A binder for this site on an archaeal esterase faces a mixed chemical problem. An exposed strand edge offers backbone hydrogen bonds, while the helix beside it places hydrophobic side chains among acidic ones, so greasy and charged groups have to be accommodated close together.

Target sequence: MQKAFIFHGTGAGQYDHWFPDIKQKLEEEGIEVAVPEFPTPKAQNLNNWLQVLEHEGLQIDEETVLIGHSTGAVFILNVLERLDFEIKAVFLISGFTGPLNDERFDPLNKTFAEREFDFESIKASAAEIYVFHSGSDPYVPLEKAGELVEDLDANFELVANAGHFNTESGYIEFPELWKKLQKYLE

Starting minibinder, 67 residues: MKLKDLSEEDLEKFYDEFKKKNNVDSDNFKSDFKEFSKQGDKETISLKKPSPAFLKFIVALQKLLKE

Predicted starting complex, target first:
Amino acid sequence: MQKAFIFHGTGAGQYDHWFPDIKQKLEEEGIEVAVPEFPTPKAQNLNNWLQVLEHEGLQIDEETVLIGHSTGAVFILNVLERLDFEIKAVFLISGFTGPLNDERFDPLNKTFAEREFDFESIKASAAEIYVFHSGSDPYVPLEKAGELVEDLDANFELVANAGHFNTESGYIEFPELWKKLQKYLE
Amino acid sequence: MKLKDLSEEDLEKFYDEFKKKNNVDSDNFKSDFKEFSKQGDKETISLKKPSPAFLKFIVALQKLLKE
Repeated sequence: MQKAFIFHGTGAGQYDHWFPDIKQKLEEEGIEVAVPEFPTPKAQNLNNWLQVLEHEGLQIDEETVLIGHSTGAVFILNVLERLDFEIKAVFLISGFTGPLNDERFDPLNKTFAEREFDFESIKASAAEIYVFHSGSDPYVPLEKAGELVEDLDANFELVANAGHFNTESGYIEFPELWKKLQKYLE
Repeated sequence: MKLKDLSEEDLEKFYDEFKKKNNVDSDNFKSDFKEFSKQGDKETISLKKPSPAFLKFIVALQKLLKE
């Protein structure tokens, strides 16, 4: 890989959780890394997040790896559906489709998650797809990970007690993700 | 209860019961279980493109362990 993007989720930003640590580790290997700042929770919708990518001139190519956390993982599905070429790999951390049945988050995620996806097109847009999920995720049920793995014919990484892979659960570093990312270093 | 607290005998029993209840007897499901079993004490379980039936098995097992 030569380029990576880390997409945060609802209510987060570019300096949260493990994003700075993974960014630094990749940059030390000579990888160009962007962690875009998306509008959230105010002005959060799919079109506004897509405009951030366009406005900042962030270009995705065949040597790109996409890494997304929560809503950021759902955003990746929307991005892949719009590509007409294959990227290196995708990492979906605590991802989902459809509603989570949470009155606060469902409206914020709706334009990303509550839609019909072309999974055949999405599968064609990435050489490899990884779904990471925690058995103890308090927001995204494990069943959502199972649906993604099935729909995307993805590799599955289960971490038993990682919560939402966030700072509250001790995820300032992400050793499980870093181990898999190393396969794509040259 | 954690996965590592489950005896090999109890895991095999749950596997057999799940196969019977869900009428699962594919080579892919058996291969997935073999790969899973050799990872039993790992902090992270990695599965290369697991079958849909095995994903349901993992979900059922996680629910059992939470009880």

All structures and effects here were computed, and none was confirmed by experiment. Residues numbered above 67 are the target's, and all others named are the binder's.

In the starting model, binder Ile45 and Leu47 paired with the target strand at Leu158 and Phe156, and the binder's third helix lay along the target helix from Leu142 to Glu150. Each design was made from, and compared with, the baseline, meaning the best design up to that point. Mutations were carried forward only where stated.

## Design 1

With phenylalanine in place of Pro50 and tyrosine in place of Pro52, computed binding went down sharply. Loop residue Pro50 had rested on target Val149 and Phe156, and Pro52, in the third helix, on Glu150. The model found no reliable pose for the variant. Exchanging compact, rigid prolines for aromatic rings may have crowded the interface or loosened the turn into the helix.

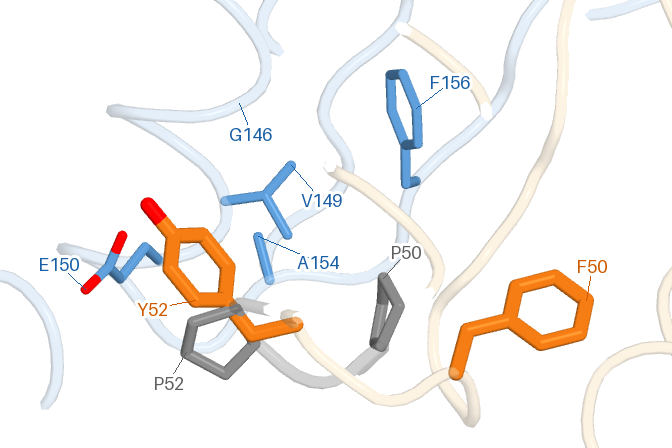
Phe50 and Tyr52 (new side chains, orange) replace the prolines (old, gray) near target Val149, Glu150 and Phe156 (blue), with the variant laid onto the earlier pose. Only one of the repeated predictions is pictured each time, with dashes for its possible hydrogen bonds; only those that persist from model to model count as bonds in the text.

## Design 2

Threonine in place of Lys48, tyrosine in place of Lys49 and histidine in place of Leu55 were predicted to diminish binding greatly. The loop lysines had grazed target Asn155 and leaned on Asp153, respectively. Leu55, in the third helix, had covered Gly146, Val149, Glu150 and Phe156, a partly greasy patch that may suit a polar ring poorly. No dependable pose emerged to test that idea.

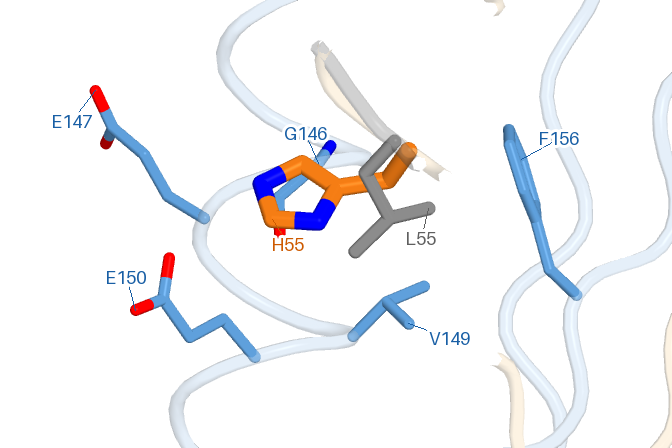
Histidine in place of Leu55, near target Gly146, Val149, Glu150 and Phe156.

## Design 3

Aspartate in place of Thr44 and valine in place of Leu47, both in the binder's strand, made binding less likely, by the model. Asp44 still touched target Val159 and added a hydrogen bond to the Ala160 backbone, but brought negative charge close to Glu176. The shorter Val47 kept the backbone pairing with Phe156 while losing the packing against it. Either cost could have outweighed the new polar contacts.

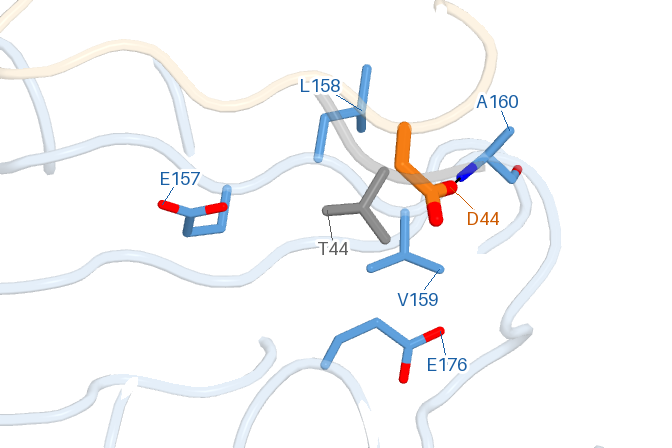
Aspartate in place of Thr44, near target Val159, Ala160 and Glu176.

## Design 4

Phenylalanine in place of Leu3, aspartate in place of Lys4 and isoleucine in place of Val59 were predicted to boost binding. In the N-terminal loop, Phe3 reached target Leu158, where leucine had made no lasting contact; position 4 stayed free. Ile59 kept valine's helix contacts with Leu142 and Glu143. Met1 also gained a backbone hydrogen bond to Asn161, and Lys49 a salt bridge to Asp153. The new hydrophobic contact plausibly helped, though it was not isolated. All three mutations entered the baseline.

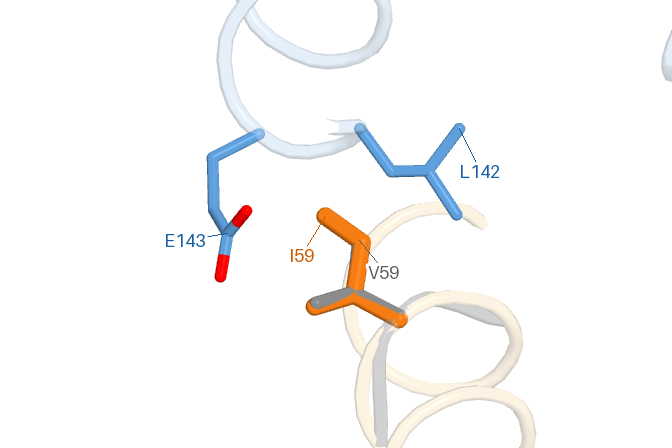
Isoleucine in place of Val59, beside target Leu142 and Glu143.

## Design 5

Computed binding fell with glutamine in place of Met1, phenylalanine in place of Ser46 and glutamate in place of Lys63. Gln1 lost methionine's hold on target Gly135 and Asn161. On the strand, Phe46 traded a hydrogen bond to Glu157 for packing on Tyr130, Asn155, Glu157 and Lys180. In the third helix, Glu63 turned a salt bridge with Glu143 into a meeting of like charges, a probable penalty.

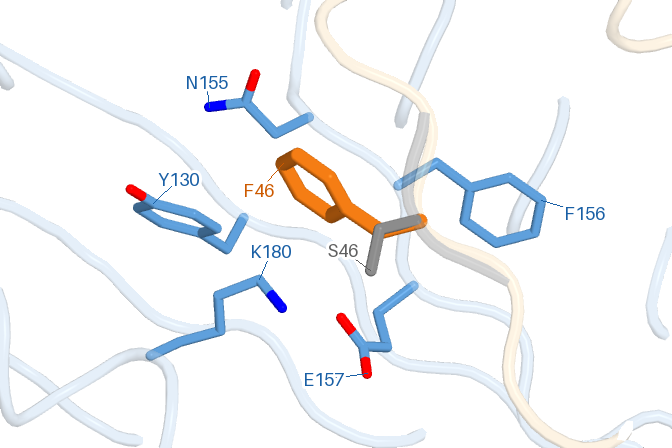
Phenylalanine in place of Ser46, among target Tyr130, Asn155, Glu157 and Lys180.

## Design 6

The variant with arginine in place of Lys42 and histidine in place of Gln62 was less likely to bind, by the model. Loop position 42 lost a faint touch on target Ala160. His62, in the third helix, preserved glutamine's hydrogen bond to the Gly135 backbone and its packing on Leu142. The cost may have lain elsewhere, since the Lys49 salt bridge disappeared and Ile59 left Glu143.

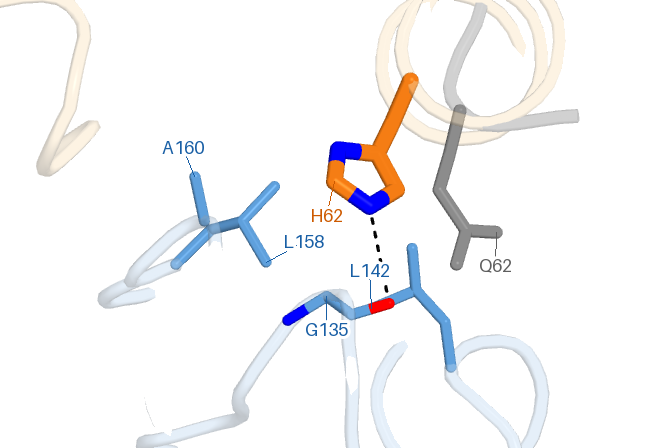
Histidine in place of Gln62, near target Gly135 and Leu142.

## Design 7

Proline in place of Glu43, alanine in place of Leu47 and glutamate in place of Lys48 lowered computed binding. Pro43, just before the strand, kept the backbone bond to target Ala160 and added packing there, while position 48 still only brushed Asn155. Ala47 no longer packed on Phe156, and Pro50 lost that residue too, suggesting that an uncovered ring outweighed gains elsewhere.

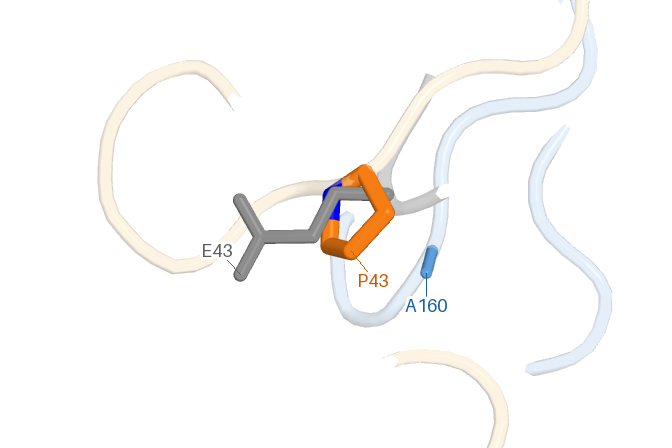
Proline in place of Glu43, beside target Ala160.

## Design 8

Alanine in place of Met1, asparagine in place of Lys49 and glutamate in place of Lys63 brought a large drop in computed binding. Ala1 let go of target Gly135 and Asn161. Asn49 gained a backbone bond to Ala154 but could not form lysine's salt bridge with Asp153, and Glu63 lost the bridge to Glu143. Removing positive partners from this acidic surface probably contributed.

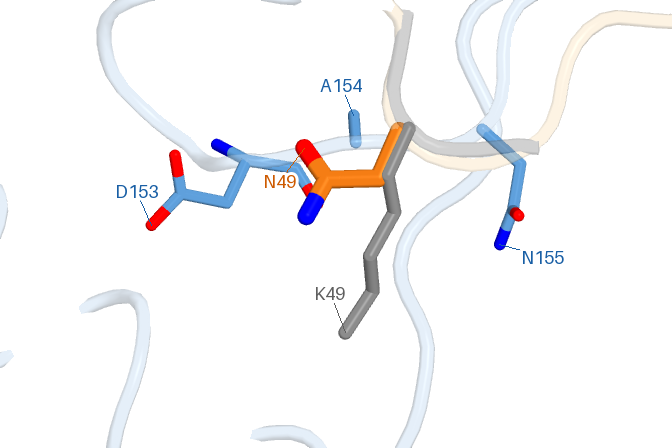
Asparagine in place of Lys49, near target Asp153, Ala154 and Asn155.

## Design 9

Computed binding went up with phenylalanine in place of Met1 and glutamate in place of Lys21. Phe1 retained the packing on target Gly135 and the backbone bond to Asn161, and extended onto Ala160. A flat ring may fit well over such small residues. Position 21, in the first helix, had no stable target contact either way, although an indirect effect remained possible. Both mutations were carried forward.

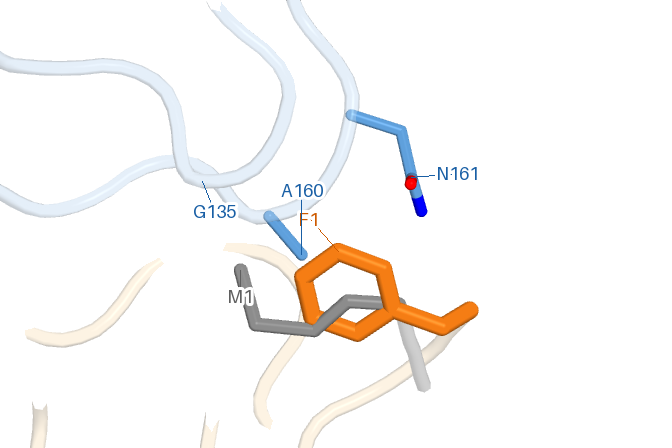
Phenylalanine in place of Met1, near target Gly135, Ala160 and Asn161.

## Design 10

Lysine in place of Glu43 and arginine in place of Lys66 were predicted to diminish binding. Lys43 kept the backbone bond to target Ala160 and added a salt bridge to Glu176. Near the end of the third helix, Arg66 hydrogen-bonded to the Gly135 backbone, which lysine had only skimmed. These apparent gains coincided with Phe1 and Phe3 leaving Ala160, so disturbed N-terminal packing may have been the price.

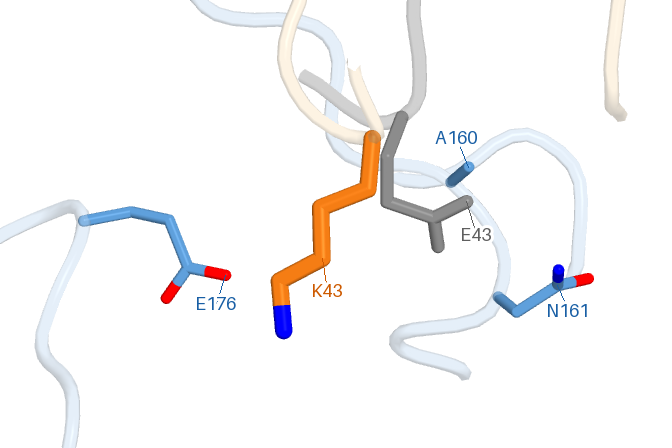
Lysine in place of Glu43, near target Ala160 and Glu176.

## Design 11

With asparagine in place of Leu47, arginine in place of Lys49 and glutamine in place of Lys66, the binder was far less likely to bind, by the model. Arg49 preserved the salt bridge to target Asp153, and Gln66 gave up only a marginal touch on Gly135. The clearest loss was the packing on Phe156, whose hydrophobic ring is a poor partner for the polar Asn47.

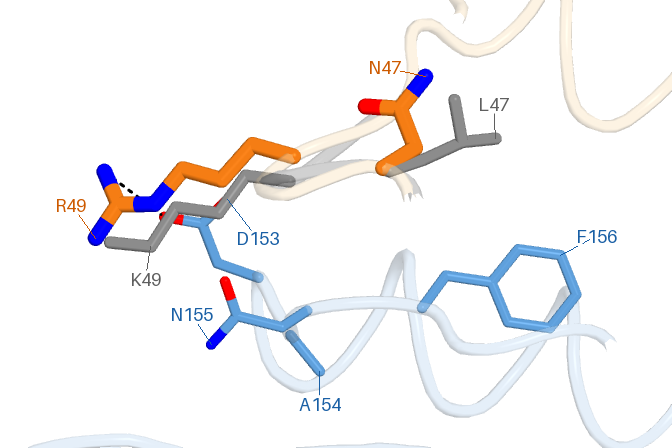
Arginine in place of Lys49 and asparagine in place of Leu47, near target Asp153 and Phe156.

## Design 12

Lysine in place of Glu43, alanine in place of Leu55 and glycine in place of Gln62 raised computed binding. Lys43 added packing on target Val159 and a further hydrogen bond to the Ala160 backbone. Ala55 retained Val149 and Glu150 but released Gly146 and Phe156, and Gly62 lost the bond to Gly135 and most contact with Leu142.

Elsewhere, Phe36 and Ile45 settled on Leu158 and Lys2 on Ser136, while Phe1 lost its earlier contacts. Smaller side chains on the third helix may have let the binder reseat. Lys43 had also appeared in design 10, so it was no guarantee of a gain. All three mutations joined the baseline.

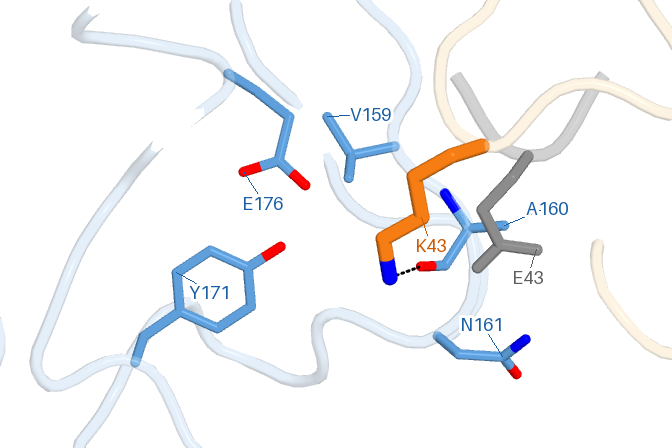
Lysine in place of Glu43, near target Val159, Ala160 and Glu176.

## Design 13

Computed binding dropped steeply with isoleucine in place of Lys2, isoleucine in place of Leu47 and glycine in place of Lys66. Ile2 left target Ser136. Ile47 maintained the strand pairing without packing on Phe156, suggesting that shape mattered as well as hydrophobicity. Lys66 had by then come to lie on Pro141 and form a salt bridge with Glu143, and glycine supplied neither contact.

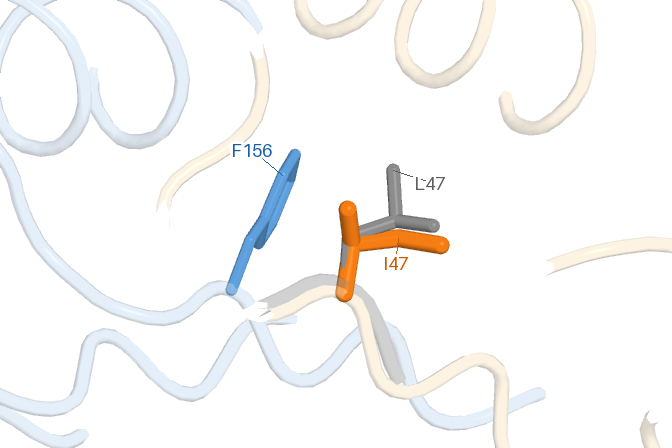
Isoleucine in place of Leu47, beside target Phe156.

## Design 14

Aspartate in place of Phe3, leucine in place of Pro50 and phenylalanine in place of Ala55 were predicted to diminish binding severely. Phe3 had bonded to the target's Gly135 backbone and packed on Leu142 and Leu158, an unwelcoming spot for a carboxylate. Pro50 and Ala55 had both sat against Val149, where extra bulk might not fit. Without a trustworthy pose, these causes remained conjecture.

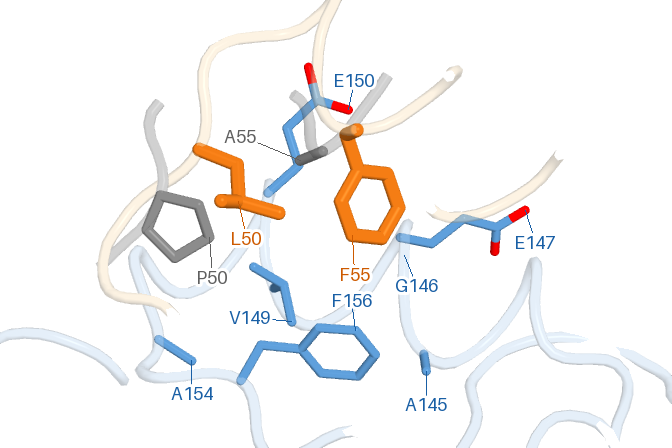
Phenylalanine in place of Ala55 and leucine in place of Pro50, near target Val149, Glu150 and Phe156.

## Design 15

Phenylalanine in place of both Lys48 and Lys49, with methionine in place of Phe54, made binding much less likely, by the model. Phe48 stayed peripheral, and Phe49 shifted its packing from target Asp153 to Asn155. Met54, in the third helix, lost a light touch on Phe156, and Pro50 also came off that ring. Aromatic groups may have suited this polar stretch poorly.

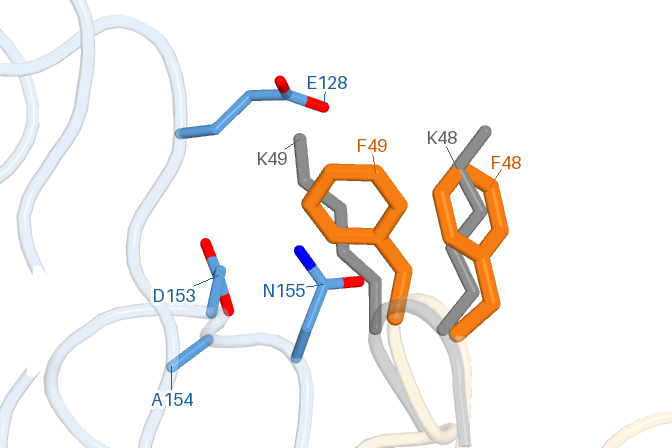
Phenylalanine in place of Lys48 and Lys49, near target Asp153 and Asn155.

## Design 16

Leucine in place of Lys48, arginine in place of Lys49 and arginine in place of Lys56 sent computed binding down. Leu48 still hardly met target Asn155, Arg49 added a salt bridge to Asp153, and Arg56 kept the third helix's bridge to Glu150. Those contacts did not explain the decline, though farther away Lys43 lost its Val159 packing and its extra bond to Ala160.

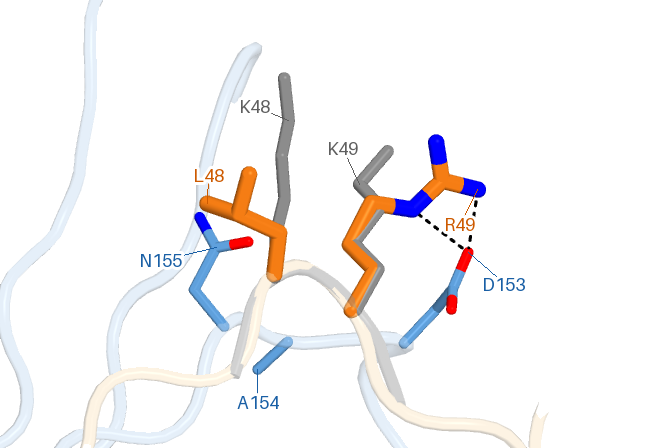
Arginine in place of Lys49 and leucine in place of Lys48, near target Asp153 and Asn155.

## Design 17

A large fall in computed binding followed serine in place of Glu35 and arginine in place of Lys66. Position 35, in the second helix, had no persistent target contact before or after. Arg66 reproduced lysine's packing on target Pro141 and salt bridge to Glu143. The contacts left this result unexplained.

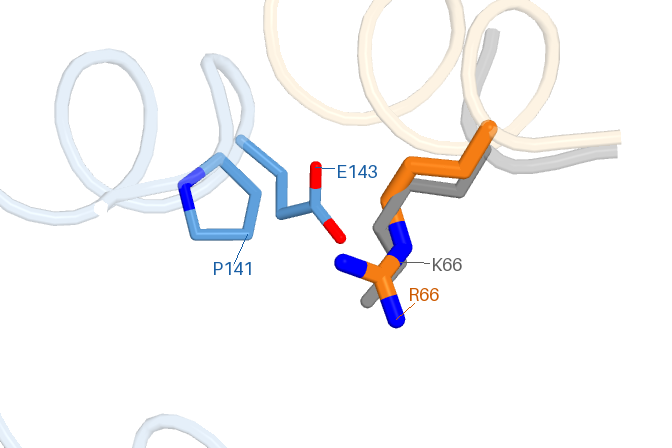
Arginine in place of Lys66, beside target Pro141 and Glu143.

## Design 18

Leucine in place of Pro50 and asparagine in place of Lys66 were predicted to diminish binding strongly. The model could not place the variant with confidence. Leucine removed the rigid ring that had rested on target Val149 and Phe156, and the short, neutral asparagine could not replace lysine's salt bridge to Glu143. Either change could have been responsible.

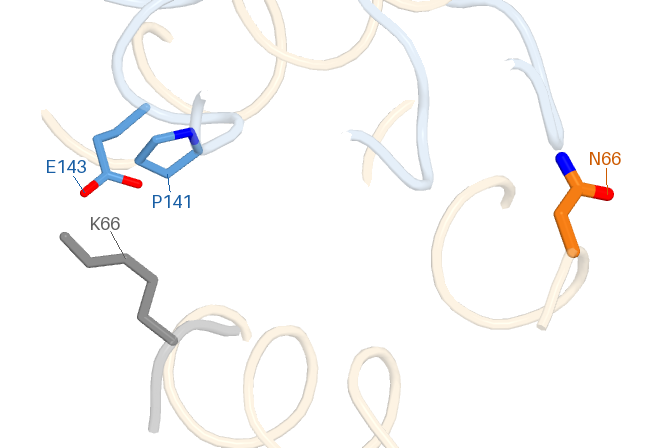
Asparagine in place of Lys66, near target Pro141 and Glu143, with the variant laid onto the earlier pose.

## What the predictions favor

Design 12 was the best overall, with a confidently modelled interface and computed binding far above the start. It carried Phe1, Phe3, Asp4, Glu21, Lys43, Ala55, Ile59 and Gly62.

Final sequence: FKFDDLSEEDLEKFYDEFKKENNVDSDNFKSDFKEFSKQGDKKTISLKKPSPAFAKFIIALGKLLKE

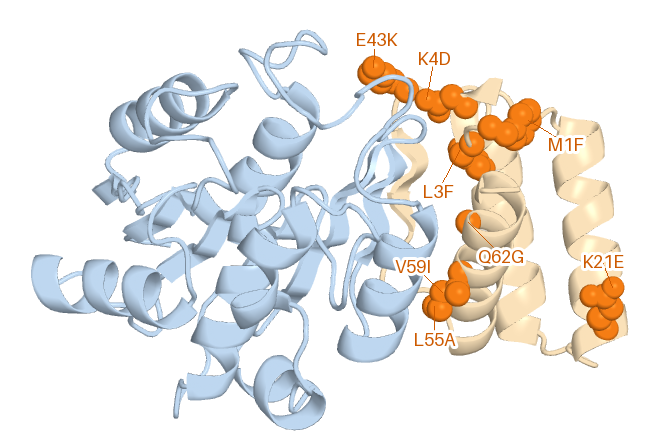
The final complex, with the target pale blue, the binder pale orange and side chains that differ from the start as orange spheres.

The predictions favored backbone pairing from binder positions 43, 45 and 47 to target Ala160, Leu158 and Phe156, backed by hydrophobic packing. Leu47 and Pro50 covered Phe156 together with Ile58, while Phe3, Phe36 and Ile45 covered Leu158. Asp4, initially free, ended up hydrogen-bonded to Gly135, Ser136 and Asn161. Along the target helix, the favored combination had small residues at 55 and 62, isoleucine at 59, and lysines at 49, 56, 63 and 66 facing Asp153, Glu150 and Glu143.

Because mutations came in groups, the cautions are inferences. Every replacement of Leu47 lost its Phe156 packing, and every variant lacking Pro50 lost a reliable pose. The predictions also argued against rings at 55, acids near Glu143 or Glu176, and replacing Lys49 or Lys66, even with arginine.